Side-chain changes in a minibinder against a MerR-type protein

The target is an HTH merR-type domain-containing protein from Thermococci.

Target sequence: MRVVVTARNTRELLRKLDEMLGEDVTEVYINMRPTKEIIVRILENAPNVRLIGCPPSLYPKVSKKVIRALEQMGIKLVPVERRRGRPRKYDEETVRRIQELIRSGKTAREISETLGIPLRTLYYMISGR

Starting binder sequence: SFPFPAAFKGGFPRLYLLQLVRYVAQNFPGTAEGIERLRAARARVAAGEPDFDEDEKQRFYRRVDREIAKAEQ

The predicted pose of the binder on its target:
Amino acid sequence: MRVVVTARNTRELLRKLDEMLGEDVTEVYINMRPTKEIIVRILENAPNVRLIGCPPSLYPKVSKKVIRALEQMGIKLVPVERRRGRPRKYDEETVRRIQELIRSGKTAREISETLGIPLRTLYYMISGR
Amino acid sequence: SFPFPAAFKGGFPRLYLLQLVRYVAQNFPGTAEGIERLRAARARVAAGEPDFDEDEKQRFYRRVDREIAKAEQ
Repeated sequence: MRVVVTARNTRELLRKLDEMLGEDVTEVYINMRPTKEIIVRILENAPNVRLIGCPPSLYPKVSKKVIRALEQMGIKLVPVERRRGRPRKYDEETVRRIQELIRSGKTAREISETLGIPLRTLYYMISGR
Repeated sequence: SFPFPAAFKGGFPRLYLLQLVRYVAQNFPGTAEGIERLRAARARVAAGEPDFDEDEKQRFYRRVDREIAKAEQ
């Protein structure tokens, strides 16, 4: 499975990695420079990952030691020009219900439990871009 | 054999241990030897080798314990 994780800062990214990744994830895209800390967190949550993507503008800034270590672990680090922001499994009615629950003050976890939608799918639908 | 590059000796102890766990899971799945190696890695961290903070230890334990649970299924 492929997962796209976007965040405004490192703390938010690490939190989302803990919530969105799992054993079935083989490809991860992040919108930040892959640091040692971020890669460790990815591996802790997605032990079967084989590919990590990041923005092309940040790829040249990644440590060569980190790239080499990932390659020796059988993990490719690649520049990816875009992320997928639209879930195709859920219709407009379901998206509207989610937005209504958010406006009523429900957390993503509460919405996940109420609608039976996996928490990582909700983050994908809410973050959009 | 366990391919562990010199680059990890220079300051990637968490990546080293996570790769050890991945290597065991990939090459010794569901075996008593695999479980013993995972438990040994857990015991090293519990003994302070390397010196991880408490959050790092707990995340490593969760990873290792999950692999042991899968192997015992």

All structures and outcomes here are predictions from a model, and none has been checked by experiment.

1. Problem: The starting binder is the first reference, the design to beat. What does P5A, in its helix 1, do? Solution: Predicted affinity increases, and this variant becomes the reference. Alanine gives up proline's contact with target Q72, but binder L18 now meets target L43, and binder R22 meets target M73. The benefit may come from helix 2 settling more closely against the target.

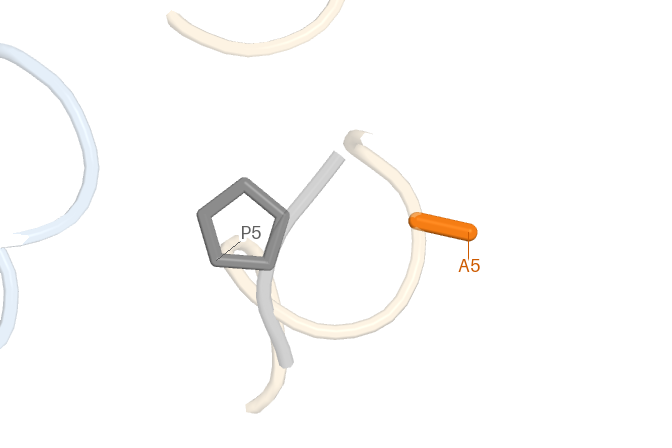
P5A, with the old binder laid onto the new pose, the old side chain gray and the new orange; target residues, blue in close-ups, are too distant to appear. Each close-up shows one of several predicted models, with close polar atoms joined by dashes; the description keeps to bonds found in a majority of the models.

2. Problem: How does R22M, in binder helix 2, compare with the reference? Solution: Predicted affinity decreases sharply. Arginine hydrogen-bonds to the backbone of target P47, V49 and M73 and lies against M73 and I75. Methionine's side chain cannot donate such bonds, which may be why the variant has no reliably modelled placement.

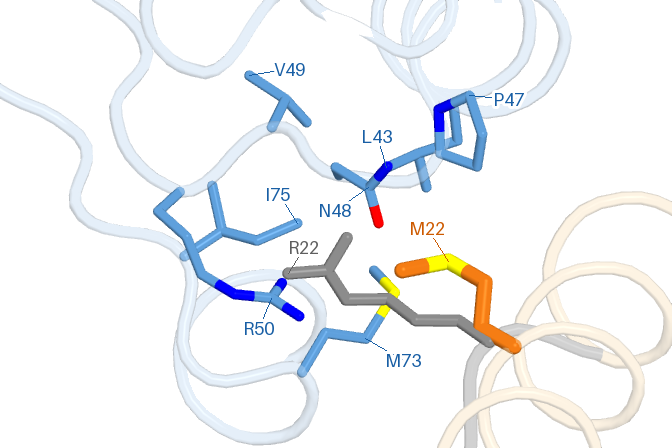
R22M among target P47, V49, M73 and I75.

3. Problem: What follows from R63L in binder helix 4? Solution: A large decrease in predicted affinity. Arginine forms a salt bridge with target E23, bonds to the backbone of E44, and rests on E44 and P47. Leucine keeps only the P47 contact. A new hydrogen bond from binder Q19 to target Q72 apparently does not compensate.

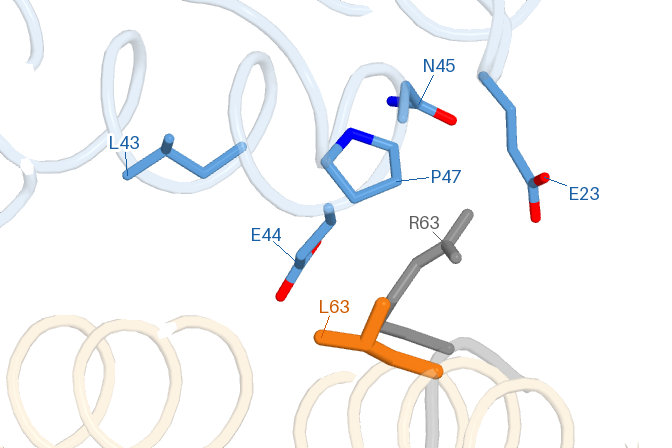
R63L beside target E23, E44 and P47.

4. Problem: L18R puts a charge into binder helix 2. What happens? Solution: Predicted affinity decreases greatly. Leucine sits against target V40, L43 and E44, whereas the arginine variant cannot be placed with confidence. A long, charged side chain probably suits this largely nonpolar patch poorly, despite the glutamate.

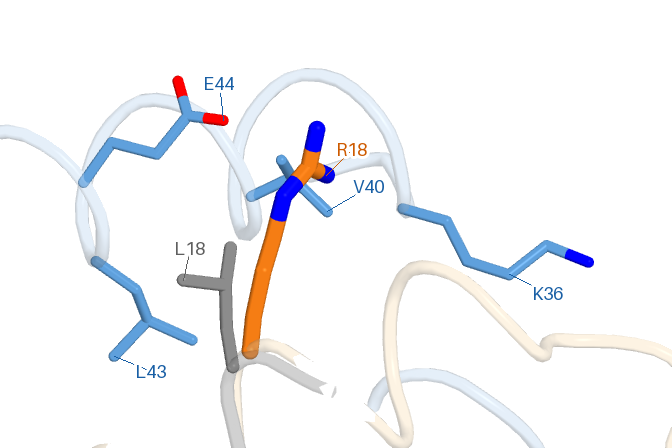
L18R laid onto the earlier design's pose, with target V40, L43 and E44.

5. Problem: What is the effect of P3S in binder helix 1? Solution: The change decreases predicted affinity. Proline only grazes target Q72, and serine has no lasting contact, so the contacts explain little. Proline's rigid ring may help to shape this end of the binder.

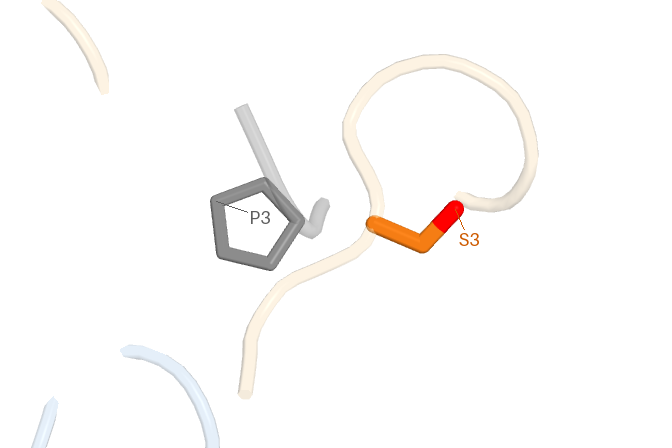
P3S, with no target residue near enough to be drawn.

6. Problem: How does F4T + L18W + R59H + R63Y, spanning binder helices 1, 2 and 4, fare? Solution: Predicted affinity decreases steeply. In the reference, binder F4 touches target Q72, binder L18 covers the patch around target V40, binder R59 lies on target R41 and E44, and binder R63 pairs with target E23. The variant has no dependable bound arrangement, and no single change can be blamed.

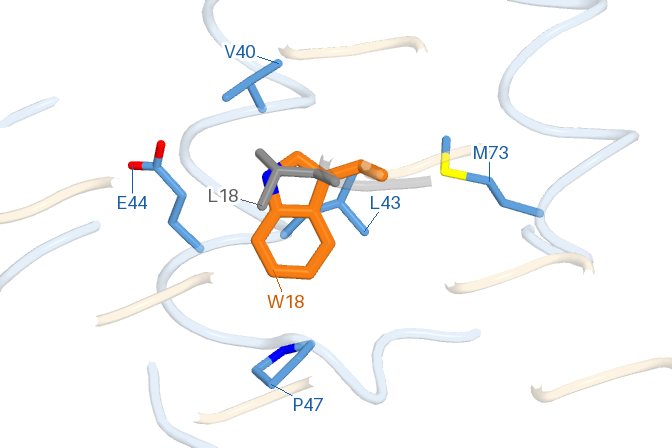
L18W near target V40, L43 and E44.

7. Problem: What does L18H do in binder helix 2? Solution: It greatly decreases predicted affinity. Histidine retains leucine's contacts with target V40, L43 and E44 and adds a hydrogen bond to E44. However, binder R63 loses its salt bridge to target E23 and its bond to the target E44 backbone. Those losses, and the cost of burying a polar ring, plausibly outweigh the new bond.

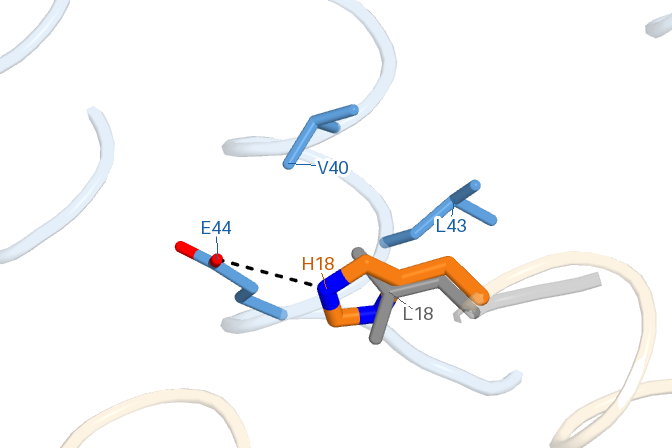
L18H with target V40, L43 and E44.

8. Problem: What results from K9E + G10Q + Q19Y + K70R, in binder helices 1, 2 and 4? Solution: Together they bring a large decrease in predicted affinity. Binder position 9 still has no steady partner, and position 10 loses a faint touch on target K65. Tyrosine keeps the contact with target M73, and arginine the salt bridge with target E23. Binder F8 and F12 gain packing, but binder R22 loses its packing against target M73, and binder R63 its bond to the target E44 backbone. The individual effects cannot be separated.

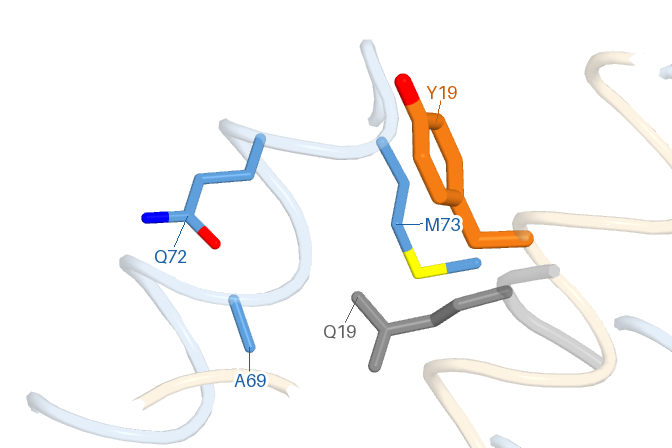
Q19Y beside target A69, Q72 and M73.

9. Problem: How does R63V, in binder helix 4, compare with the reference? Solution: Predicted affinity increases, and the reference now carries P5A + R63V. Valine rests on target E44, giving up arginine's salt bridge, backbone bond and contact with target P47. Binder R66 takes over the bond to the target E44 backbone, while binder R14 gains a salt bridge to that glutamate, though it also nears the like charge of target R41. Compact valine may allow a rearrangement that leucine does not.

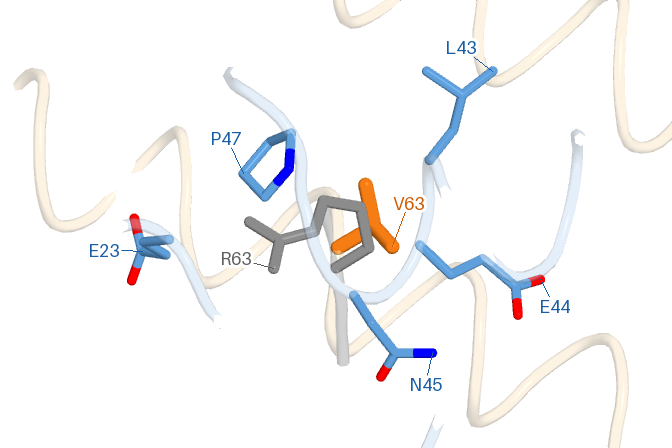
R63V beside target E23, E44 and P47.

10. Problem: What comes of Q19I in binder helix 2? Solution: Predicted affinity decreases. Isoleucine stays against target M73 but lacks glutamine's hydrogen bond to target Q72. Binder Q26 replaces binder R22 in bonding to the target M73 backbone, and binder R66 gains a salt bridge with target E23. This mixed exchange points to no clear cause.

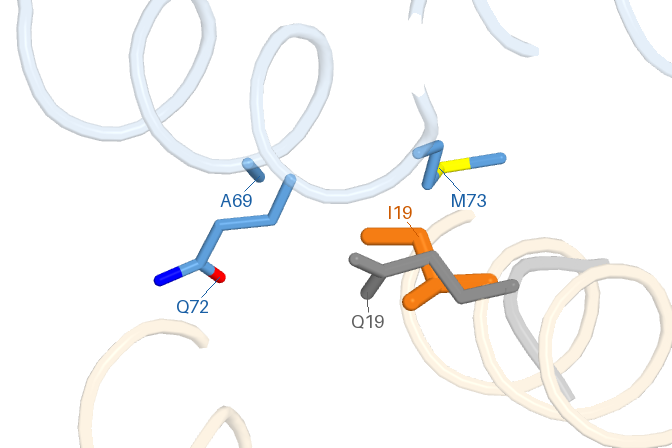
Q19I with target A69, Q72 and M73.

11. Problem: R14D reverses a charge in binder helix 2. With what result? Solution: There is a sharp decrease in predicted affinity. Arginine lies across target V40 and forms salt bridges with target E37 and E44. With aspartate, the binder's position becomes uncertain, probably because a short acidic side chain packs less well and repels those glutamates.

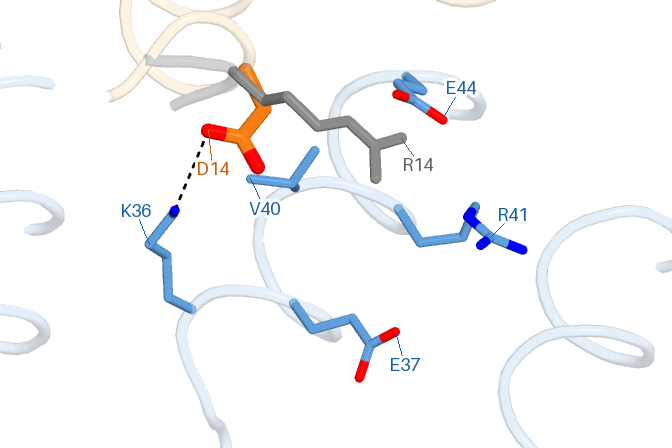
R14D near target E37, V40, R41 and E44.

12. Problem: How does the binder respond to R66V in helix 4? Solution: Its predicted affinity decreases greatly. Arginine reaches target E23 and P47 and bonds to the backbone of target E44. Valine merely brushes target E23, suggesting that this position needs length and a hydrogen-bond donor.

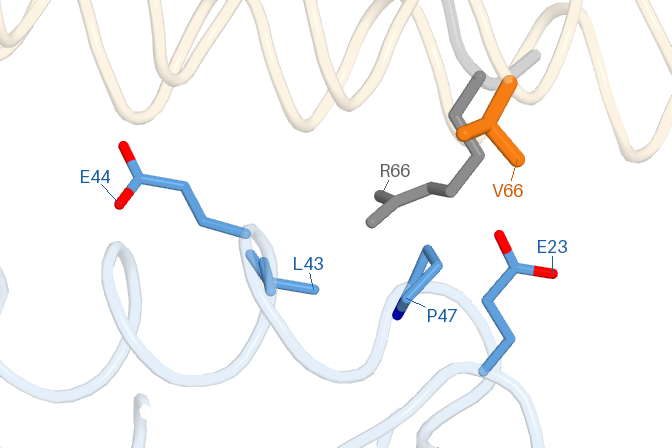
R66V with target E23, E44 and P47.

13. Problem: What about R66K at the same binder position? Solution: Predicted affinity again decreases by a wide margin. Lysine keeps the charge, yet hardly reaches target E23 and loses both the contact with target P47 and the bond to the target E44 backbone. Charge alone seems insufficient without arginine's broad, hydrogen-bonding guanidinium group.

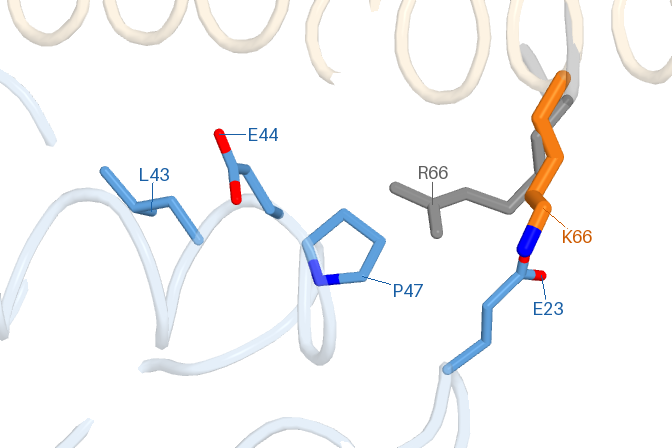
R66K with target E23, E44 and P47.

14. Problem: What does F4A + F12N + Q19L + A71M do, altering binder helix 1, the following loop, helix 2 and helix 4? Solution: Predicted affinity increases, and all four changes join the reference. Where binder F4 has no steady contact, alanine nestles against target R68 and A69 and makes a backbone hydrogen bond to target Q72. Asparagine keeps the loop's contact with target K36. Leucine stays on target M73 without glutamine's bond to Q72, and binder position 71 remains unengaged. Binder R22 loses its bond to the target M73 backbone, while binder F8 gains contacts with target K36, K65 and V66. Better seating of helix 1 may explain the gain, though no one change can take the credit.

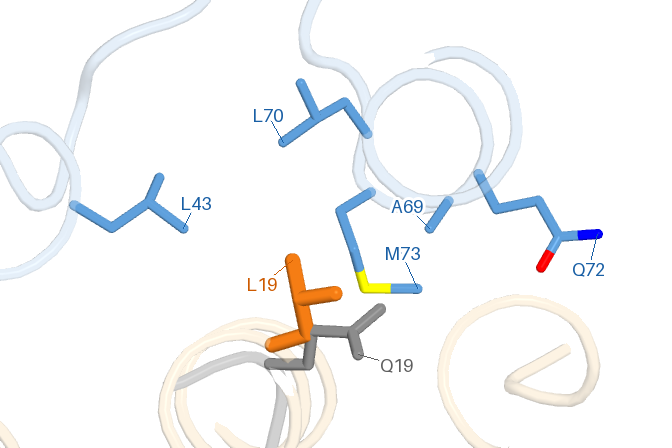
Q19L among target L43, A69, L70, Q72 and M73.

15. Problem: How does A4M + F8I + R59H + V63R, in binder helices 1 and 4, fare? Solution: The combination sharply decreases predicted affinity. Methionine trades packing on target A69 for Q72. Isoleucine keeps target K65 but loses phenylalanine's contacts with K36, V66 and A69. Histidine forfeits the salt bridges to target D18 and E44, while the restored arginine adds contact with target P47. The lost aromatic packing and salt bridges are plausible causes, but neither is tested alone.

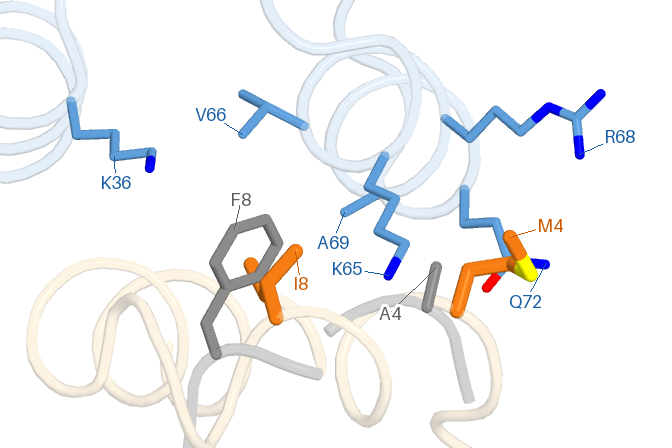
F8I and A4M with target K36, K65, V66, R68, A69 and Q72.

16. Problem: What is the effect of R14E in binder helix 2? Solution: Predicted affinity decreases. Glutamate still touches target V40, but the salt bridge with target E44 gives way to a meeting of like charges. Binder R59 also loses its salt bridge to target D18. Repulsion is the likely cost, with glutamate's extra length perhaps preserving packing that aspartate cannot.

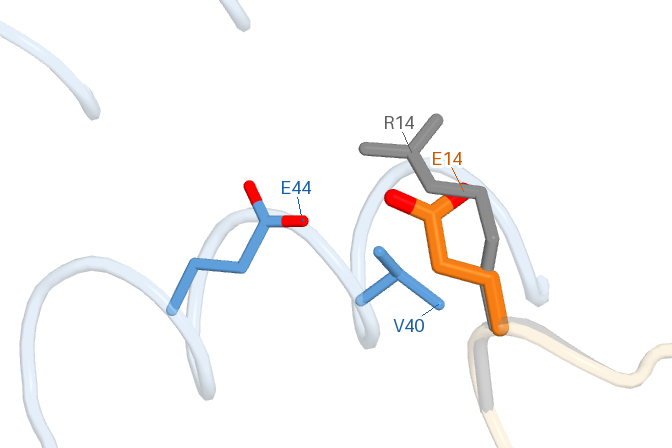
R14E beside target V40 and E44.

17. Problem: What follows from R22I in binder helix 2? Solution: A decrease in predicted affinity. Isoleucine lies against target L43 and M73, but arginine's contact with target I75 and its bonds to the backbone of target P47 and V49 are gone. As with methionine, a nonpolar side chain seems unable to make up for those bonds.

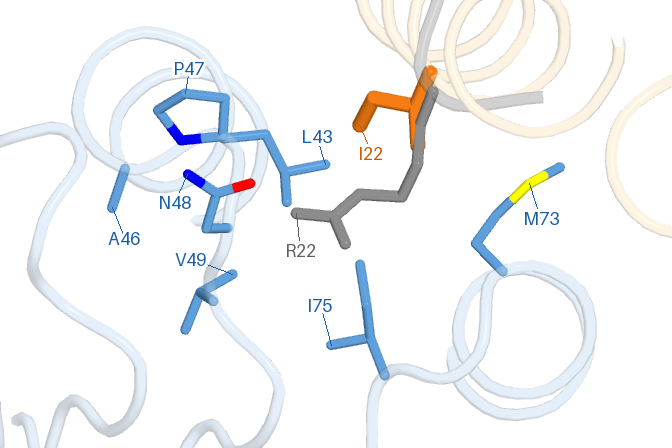
R22I among target L43, P47, V49, M73 and I75.

The best design overall is variant 14, which carries F4A + P5A + F12N + Q19L + R63V + A71M. Its predicted affinity is far above that of the start, and its interface is modelled with confidence.

Final binder sequence: SFPAAAAFKGGNPRLYLLLLVRYVAQNFPGTAEGIERLRAARARVAAGEPDFDEDEKQRFYRVVDREIAKMEQ

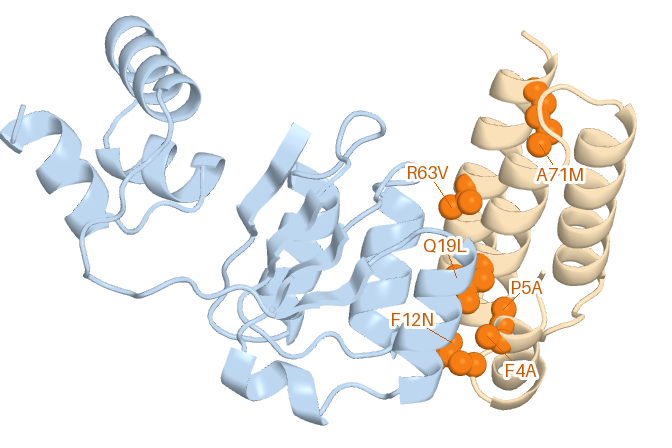
The final complex, with the target pale blue, the binder pale orange and the side chains that differ from the start as orange spheres.

Against this target, the predictions favor a nonpolar centre bordered by arginines. Binder L15, L18 and L19 cover target V40, L43 and M73, with leucine strongly preferred to histidine or arginine at position 18. Binder R22 bonds to the target backbone at P47 and V49, and binder R66 does so at target E44. Binder R14 forms a salt bridge with target E44, as does binder R59, which also pairs with target D18 but is never changed alone.

The predictions also favor valine at binder position 63, proline at 3 and alanine at 5. A small residue at 4 and an aromatic ring at 8 appear to suit the target surface from K65 to Q72, although that evidence comes from combined changes. They argue against acidic side chains at binder position 14, polar ones at 18, isoleucine at 19, nonpolar ones at 22, leucine at 63, and replacing the arginine at 66, even with lysine.